Biochemist: The target is Conditioned medium-induced protein 4 from Salinirubellus, possibly just one domain: MQTNDRVERLKQLYIDLGGEPTSTERQHARRGDFPDEATVDERLGRVVERMRERYGFRTSLDRPALVTVVRGYYAGRSDAEVAAHLGVSPETVARARVNLHLFRPADTEATFDVDALRTLLDGGASVADAAAELGVAPSTAGEYAHVLRVQQDARVSGYRYPEEFEELLEVDTERLGRTYRTDRRTMEEVVD

The starting design is a 92-residue minibinder: PSPAVLALAERLLELFREDYEQQNGQLALQYLLFELNDERDEVRRSPDPSDDEIAFLDRAIAGVKAFMDEYPDADDDEIEDRVAELLRRAMQ

Modelled complex:
């Protein structure tokens, strides 16, 4: 058995385990050259699945739909536009988007003081006690507590998952911060 | 209840119990409320929306919200027992 055969077996083992022996082979696998071929969408889906495993969130959206949520966010589409494309409510998109660490300012806009809720929860108050203190329904406080917890998870992770999405989509972080999240002129050029 | 409603209720209870085992009961309850809203949205958007499934989901959502709002300090055992009852009542 020649040394070349052993190298090929080790290369195949790395590929079978989802490893990337070279950037050329990584791009090749991403373009669908094997039964588990990794396109950009499949790579995005793998990041999504790692997030599901790490954070334990659920959604009625399947993996392809969650990838659409990611693409829509970076293309500057509103939750309503993504929801219309997917045939779901904007609220379903918003919850999925938040779980993917993809935030909008409206996620923490409420008729009550969300910063006060954050302070109470950080101080160890239960959702029930915080709701009573703020004069809001416990179910409402629970919804915002979820958003706040996910935002903290994102900060603790150093926003690694948005960075992974951006790298796979080849998004310029400066361009995203200034042009895609809120710039209506560029939204129509990108997402189907 | 129709077979579709029964299957939906059983799946939702299973998902709740998975969350309950991995999280606390209050968090699992919040996730159940999210799941219920997502399912209602999916049924409403289907080509032939089932009135029975929508009615079940409406009742389940209302029941879960009322339980959360009236018994915010319920412990984990109370939550598990109540969720099964809430879903069962919503099927009726």
């Amino acid at each position: 058995m020649q040394t070349n055969d052993r190298v090929e077996r080790l290369k195949q083992l790395y590929i079978d385990l989802g490893g990337e022996p070279t950037s050329t082979e990584r791009q090749h696998a991403r373009r669908g050259d094997f039964p588990d071929e990794a396109t950009v969408d499949e790579r995005l889906g793998r990041v999504v699945e790692r997030m599901r495993e790490r954070y334990g969130f659920r959604t009625s959206l399947d993996r392809p739909a969650l990838v659409t949520v990611v693409r829509g966010y970076y293309a500057g589409r509103s939750d309503a536009e993504v929801a219309a494309h997917l045939g779901v409510s904007p609220e379903t998109v918003a919850r999925a988007r938040v779980n993917l660490h993809l935030f909008r300012p409206a996620d923490t806009e409420a008729t009550f003081d969300v910063d006060a809720l954050r302070t109470l929860l950080d101080g160890g108050a239960s959702v029930a006690d915080a709701a009573a203190e703020l004069g809001v329904a416990p179910s409402t406080a629970g919804e915002y507590a979820h958003v706040l917890r996910v935002q903290q998870d994102a900060r603790v992770s150093g926003y690694r998952y948005p960075e992974e999405f951006e790298e796979l989509l080849e998004v310029d972080t400066e361009r995203l911060g200034r042009t895609y999240r809120t710039d209506r002129r560029t939204m129509e050029e990108v997402v189907d | 209840p129709s077979p579709a409603v029964l299957a939906l209720a059983e799946r939702l209870l299973e998902l709740f119990r998975e969350d309950y085992e991995q999280q606390n009961g209050q968090l699992a309850l919040q996730y159940l409320l999210f799941e219920l809203n997502d399912e209602r949205d999916e049924v409403r958007r289907s080509p032939d929306p089932s009135d029975d499934e929508i009615a079940f989901l409406d009742r389940a959502i209302a029941g879960v919200k009322a339980f959360m709002d009236e018994y915010p300090d319920a412990d984990d055992d109370e939550i598990e027992d109540r969720v099964a009852e809430l879903l069962r009542r919503a099927m009726q």

How does it sit?

Structural biologist: Mostly on its second helix. Binder Phe34 lies against target Arg95 and His146, Asp38 pairs with Arg95, and Asp41 and Arg45 meet the target's Val88 loop. From the binder's other helices, Asp19 pairs with target Arg58, while Met68 and Asp69 contact target Ser139. All structures and binding effects we discuss are predictions rather than measurements.

Biochemist: What does changing the binder with p.Tyr31Asn and p.Asp69Ser do?

Structural biologist: Tyr31 grazes target Gly56 and Arg149; Asp69 rests on target Pro138 and hydrogen-bonds to Ser139. The mutant ranks worse, with no dependable pose. Either shortened side chain could be responsible.

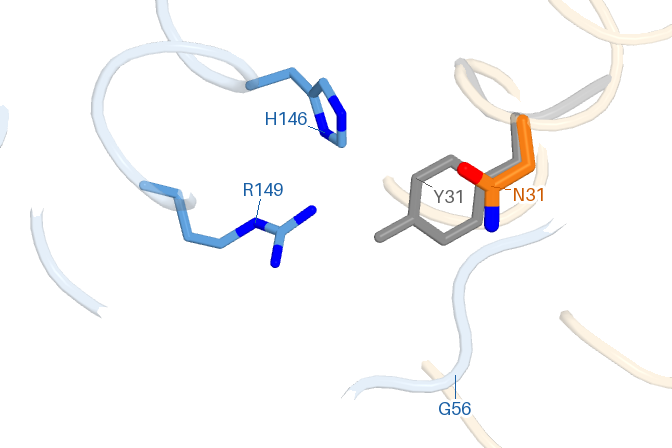
Position 31 with p.Tyr31Asn overlaid near target Gly56, His146 and Arg149, showing the old side chain gray, the new orange and the target blue. In every panel, a dashed line is a polar contact in that particular model; a bond that most other predictions lack is treated as absent in the text.

Biochemist: And p.Asp41Met with p.Asp73Gly?

Structural biologist: Asp41 contacts target Val88 and hydrogen-bonds to the Ser89 backbone; Asp73, in a binder loop, sits near the like-charged target Asp129. This ranks lower, and its placement is uncertain. Losing the hydrogen bond may outweigh any relief from repulsion.

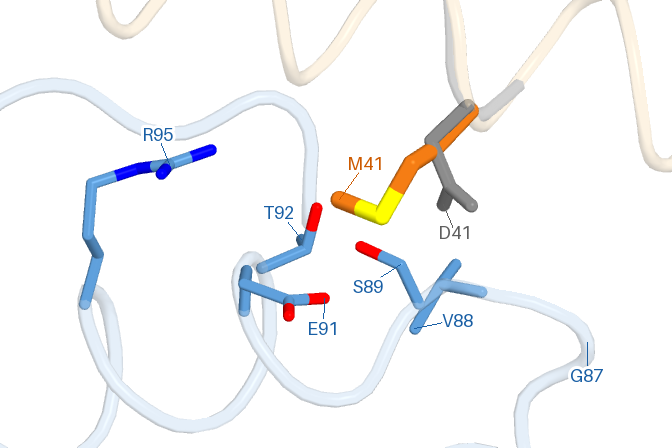
The p.Asp41Met change overlaid near target Val88, Ser89 and Thr92.

Biochemist: What about p.Leu15Phe and p.Arg45Glu?

Structural biologist: Leu15, in the first helix, brushes target Arg58, and Arg45 leans on target Val88. The ranking is about the same, so neither is kept. Phe15 rests on Arg58 and binder Tyr31 gains target His146, while Glu45 hardly reaches its loop. Gains and losses may cancel.

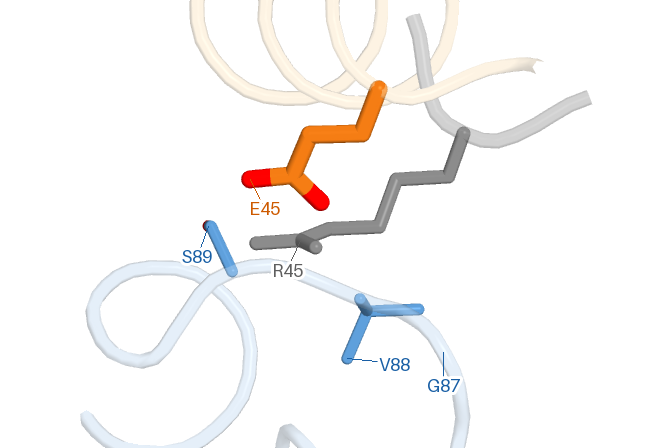
The p.Arg45Glu change beside target Gly87, Val88 and Ser89.

Biochemist: How does p.Gln30Ile fare?

Structural biologist: Gln30, in the second helix, lies against target Gly142. This mutant ranks better and becomes the parent sequence. Ile30 keeps that contact, and binder Tyr31 settles against target His146. Glycine leaves the target helix surface exposed, which probably suits a compact hydrophobic neighbor.

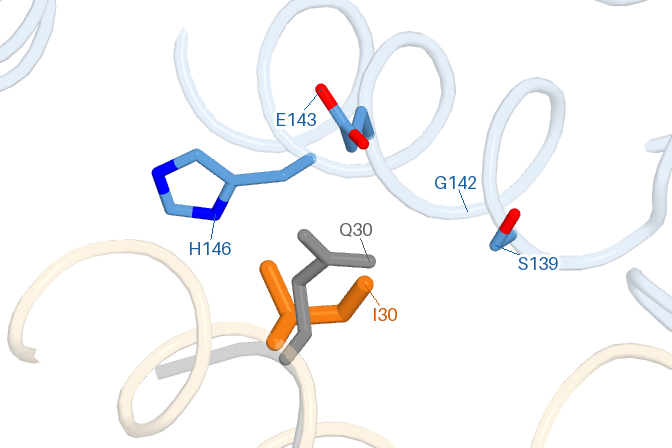
The p.Gln30Ile change facing target Gly142, Glu143 and His146.

Biochemist: And p.Met68Gln?

Structural biologist: Met68, in the third helix, touches target Ser139. The replacement ranks far worse. Gln68 still touches Ser139, so the contacts don't explain it; perhaps a polar amide is poorly accommodated there.

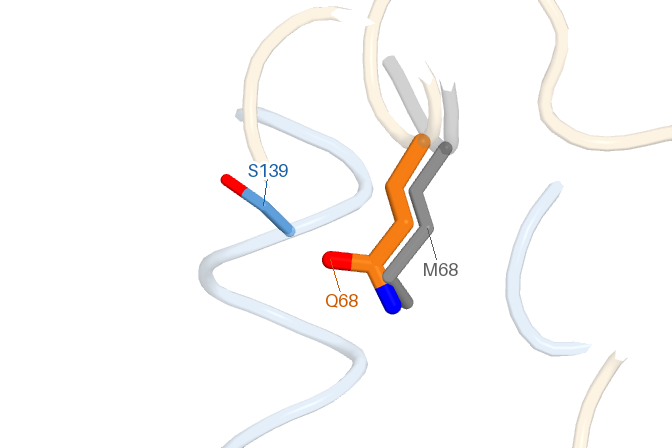
The p.Met68Gln change next to target Ser139.

Biochemist: What happens with p.Asp19Arg and p.Arg45Thr?

Structural biologist: Asp19 forms a salt bridge with target Arg58, and Arg45 now hydrogen-bonds to the backbone of target Gly87 and Val88. Together they rank lower. Arg19 faces a like charge, and Thr45 scarcely reaches the loop; either could hurt. The pose shifts, with binder Asp38 leaving target Ser60 and Asp41 pairing with target Arg95.

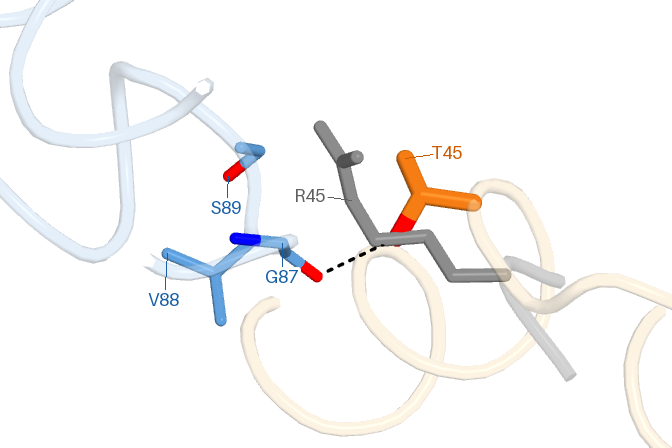
The p.Arg45Thr change near target Gly87, Val88 and Ser89.

Biochemist: Take p.Asp41Thr with p.Pro72Glu.

Structural biologist: Asp41 hydrogen-bonds to target Ser89, and Pro72, in a binder loop, rests on target Ala128 and Pro138. The pair ranks far worse, without a reliable binding arrangement. Threonine may lack aspartate's bonding geometry, or glutamate may suit that nonpolar patch poorly.

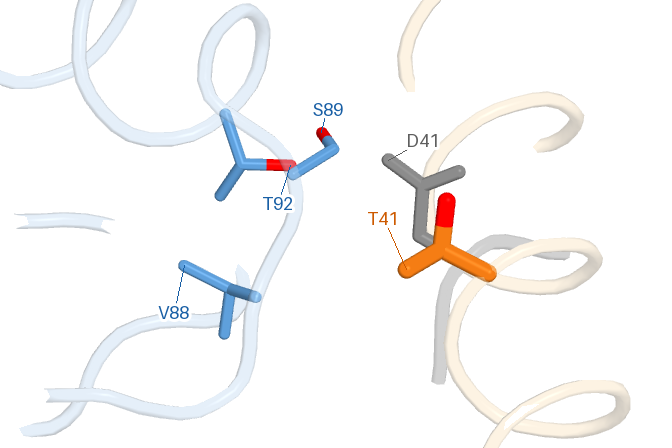
The p.Asp41Thr change by target Val88, Ser89 and Thr92.

Biochemist: And p.Leu33Met with p.Asp38Ile?

Structural biologist: Leu33 skims target Glu143. Asp38 touches target Ser60, hydrogen-bonds to Thr92 and pairs with Arg95. This ranks much lower, and no pose is convincing. Isoleucine can make neither polar interaction, a plausible cause, though the changes aren't separated.

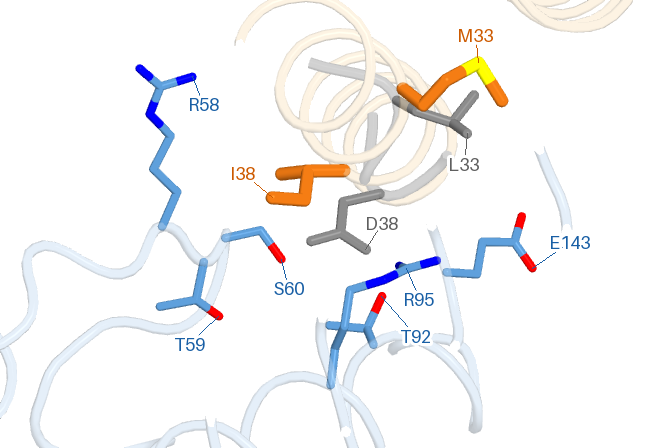
The p.Asp38Ile and p.Leu33Met changes with target Ser60, Thr92, Arg95 and Glu143.

Biochemist: What of p.Asp41Asn and p.Arg45Tyr?

Structural biologist: The originals hydrogen-bond along one target loop, Asp41 to Ser89 and Arg45 to Gly87 and Val88. The mutant ranks worse. Asn41 bonds to target Glu91 instead, and Tyr45 lies on Val88 and Ser89. The binder shifts and its Asp38 loses target Ser60 and Thr92, suggesting that the original bonds help hold the helix in place.

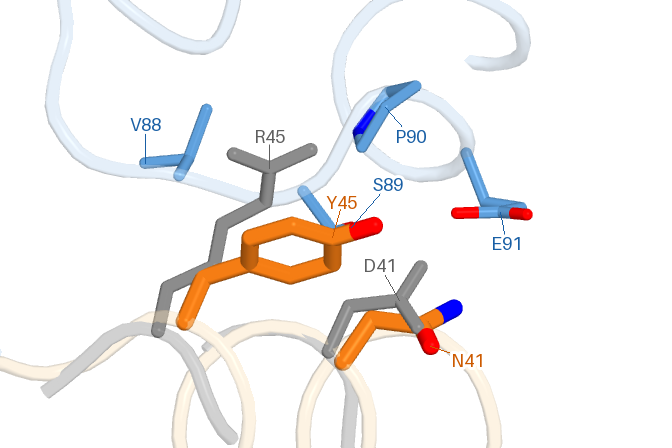
The p.Arg45Tyr and p.Asp41Asn changes near target Val88, Ser89 and Glu91, with the old binder overlaid on the new pose.

Biochemist: How about p.Phe34Trp and p.Asp41Leu?

Structural biologist: Phe34 nestles against target Arg95, Glu143 and His146, while Asp41 bonds to target Ser89. These rank far lower, leaving the pose unresolved. Tryptophan may be too bulky, and leucine's side chain cannot hydrogen-bond.

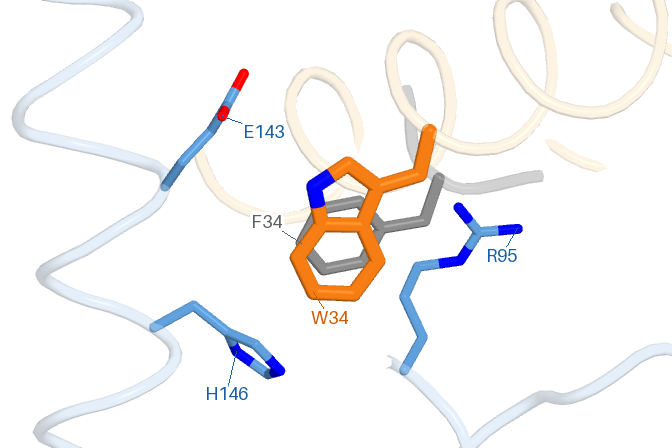
The p.Phe34Trp change among target Arg95, Glu143 and His146.

Biochemist: And p.Glu18Phe with p.Asp41Glu?

Structural biologist: Glu18, in the first helix, pairs with target Arg58; Asp41 has its bond to target Ser89. The combination ranks worse. Phe18 only grazes Arg58, and Glu41 touches Ser89 without bonding, so either lost interaction could matter.

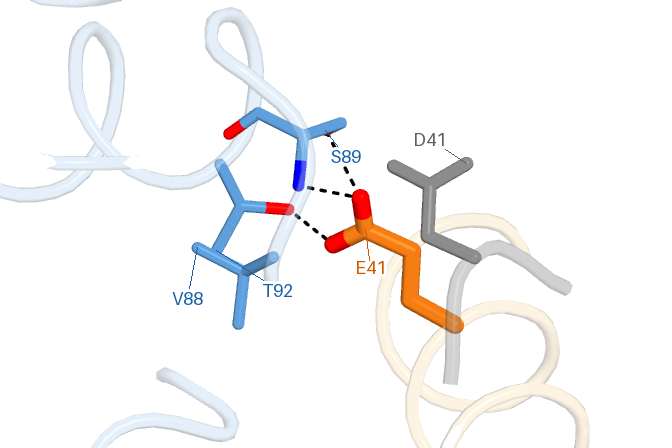
The p.Asp41Glu change alongside target Val88, Ser89 and Thr92.

Biochemist: What does p.Glu18Tyr do alone?

Structural biologist: It replaces that same salt-bridge partner of target Arg58, and it ranks lower. Tyr18 makes only glancing contact. As with phenylalanine, a ring appears to be a poor substitute for the negative charge.

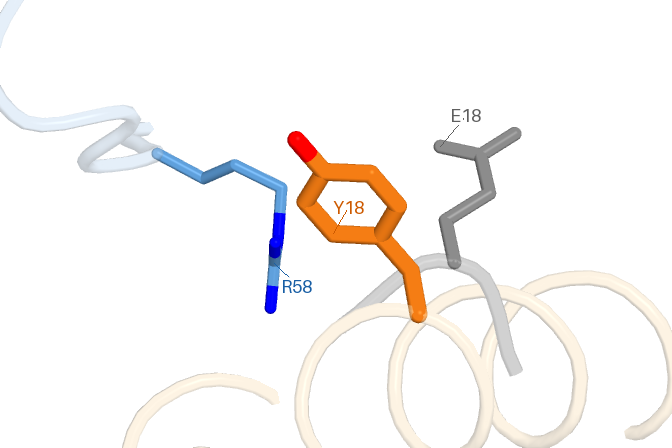
The p.Glu18Tyr change near target Arg58.

Biochemist: Consider p.Phe34His with p.Asp38Tyr.

Structural biologist: Both originals contact target Arg95, Phe34 through its ring and Asp38 through its charge. The mutant ranks far worse and has no trustworthy placement. Histidine is more polar and tyrosine is bulky and uncharged, so either might disrupt the center of the interface.

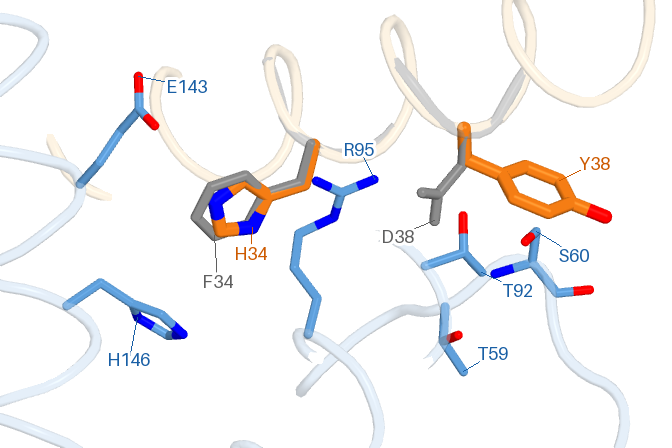
The p.Asp38Tyr and p.Phe34His changes overlaid near target Thr92, Arg95 and His146.

Biochemist: And p.Gln26Asp with p.Asn37Gln?

Structural biologist: Gln26, in a binder loop, has no consistent partner, and Asn37 just reaches target Arg95. This pair ranks higher, so both join the parent sequence. Asp26 touches target Val127, and Gln37 lies against Arg95 and hydrogen-bonds to it. Binder Tyr31 gains a hydrogen bond to target His146, while Pro72 leaves target Pro138. Glutamine's extra reach may help, but the credit can't be divided.

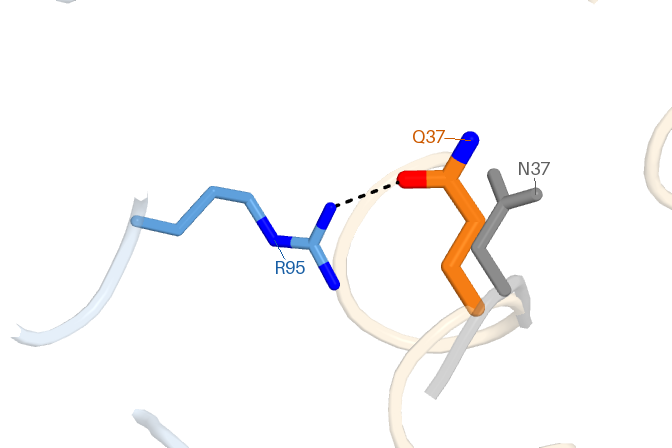
The p.Asn37Gln change beside target Arg95.

Biochemist: What about p.Asn24Ile and p.Leu27Tyr in that binder loop?

Structural biologist: Asn24 brushes target Arg149; Leu27 lightly touches target Val127, Gly142, Ala145 and Arg149. The ranking hardly moves, and the parent sequence stays. Tyr27 lies against Val127, Ala145 and Arg149, while Ile24 has no lasting contact. More packing here brings no evident net gain.

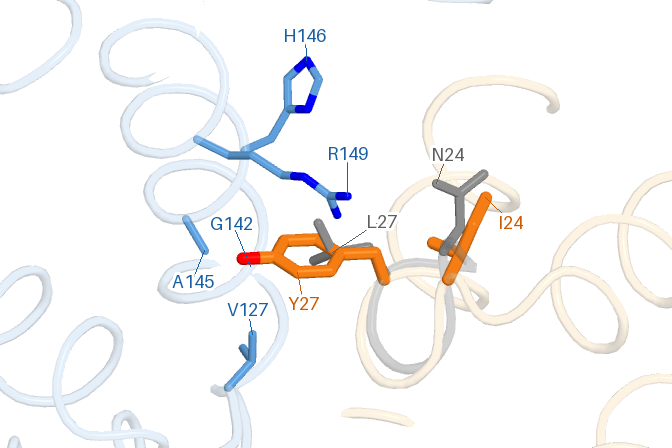
The p.Leu27Tyr and p.Asn24Ile changes near target Val127, Ala145 and Arg149.

Biochemist: And p.Asp38Asn with p.Asp69Glu?

Structural biologist: Asp38 engages target Ser60, Thr92 and Arg95; Asp69 touches target Pro138 and bonds to Ser139. The mutant ranks level with the parent sequence and isn't kept. Asn38 hydrogen-bonds to Arg95, and Glu69 retains only Pro138. Elsewhere, binder Glu42 gains target Ser60 and Met68 gains Pro138, while Asp41 loses Val88 and its Ser89 backbone bond. A small polar residue may suffice at 38, given such rearrangement.

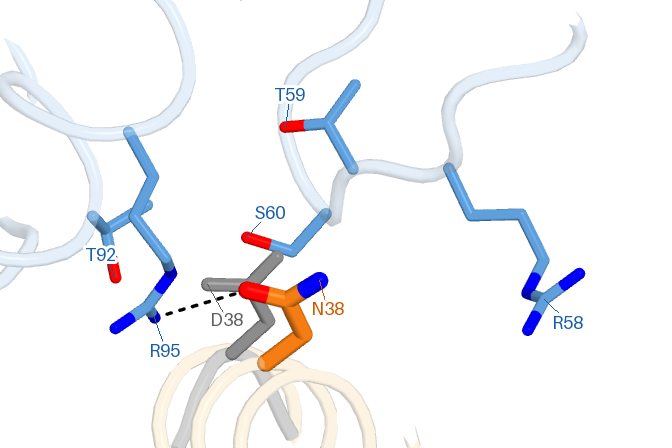
The p.Asp38Asn change near target Ser60, Thr92 and Arg95.

Biochemist: How do p.Glu35Asp and p.Asp58Thr fare?

Structural biologist: Glu35 pairs with target Arg58. The binder's own Asp58, in its third helix, has no stable target contact. This mutant ranks better and becomes the parent sequence. Asp35 keeps the salt bridge and Thr58 still lacks a partner, so the contacts leave the gain unexplained.

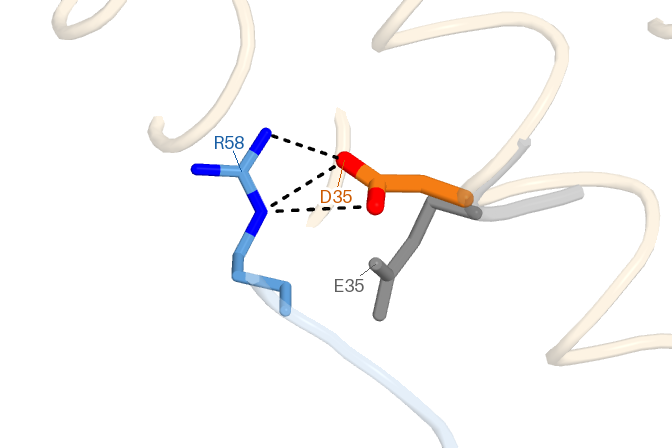
The p.Glu35Asp change next to target Arg58.

Biochemist: And p.Tyr31Asn by itself?

Structural biologist: Tyr31 now lies against target His146 and hydrogen-bonds to it. The change ranks far lower. Asn31 loses His146 and merely skims target Arg58, suggesting that tyrosine's reach, ring and hydroxyl suit this spot.

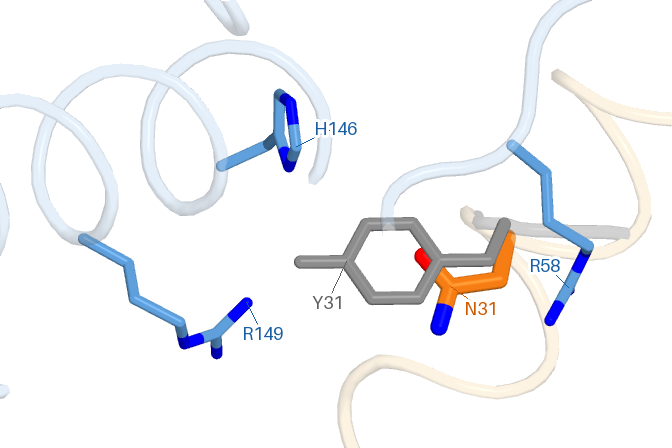
The p.Tyr31Asn change with target Arg58, His146 and Arg149.

Biochemist: Which design comes out best overall?

Structural biologist: The one carrying p.Gln26Asp, p.Gln30Ile, p.Glu35Asp, p.Asn37Gln and p.Asp58Thr: PSPAVLALAERLLELFREDYEQQNGDLALIYLLFDLQDERDEVRRSPDPSDDEIAFLTRAIAGVKAFMDEYPDADDDEIEDRVAELLRRAMQ

It ranks far better than the start, with a confidently predicted interface in which binder Asn24, Asp26 and Leu27 all engage target Arg149.

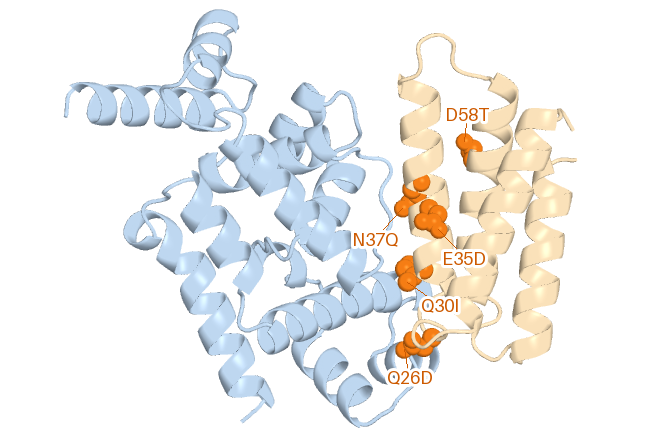
The final complex, with the target pale blue, the binder pale orange and the changed side chains as orange spheres.

Biochemist: So what does this target want from a binder?

Structural biologist: The predictions favor a second helix with hydrophobic Ile30 over target Gly142, Tyr31 against His146, and Phe34 between Arg95 and His146. Polar groups complete that face: Gln37 and a small aspartate or asparagine at 38 for target Arg95, and Asp41 and Arg45 for the Val88 loop. Acidic side chains at binder 18, 19 and 35 suit target Arg58, while Met68 and Asp69 cover the region around target Ser139.

They argue against shrinking Tyr31 to asparagine, putting glutamine at 68, or trading Glu18 for a ring. Replacing Phe34 or Asp41, or placing a hydrophobic or aromatic residue at 38, also looks unfavorable, though that evidence comes only from paired changes.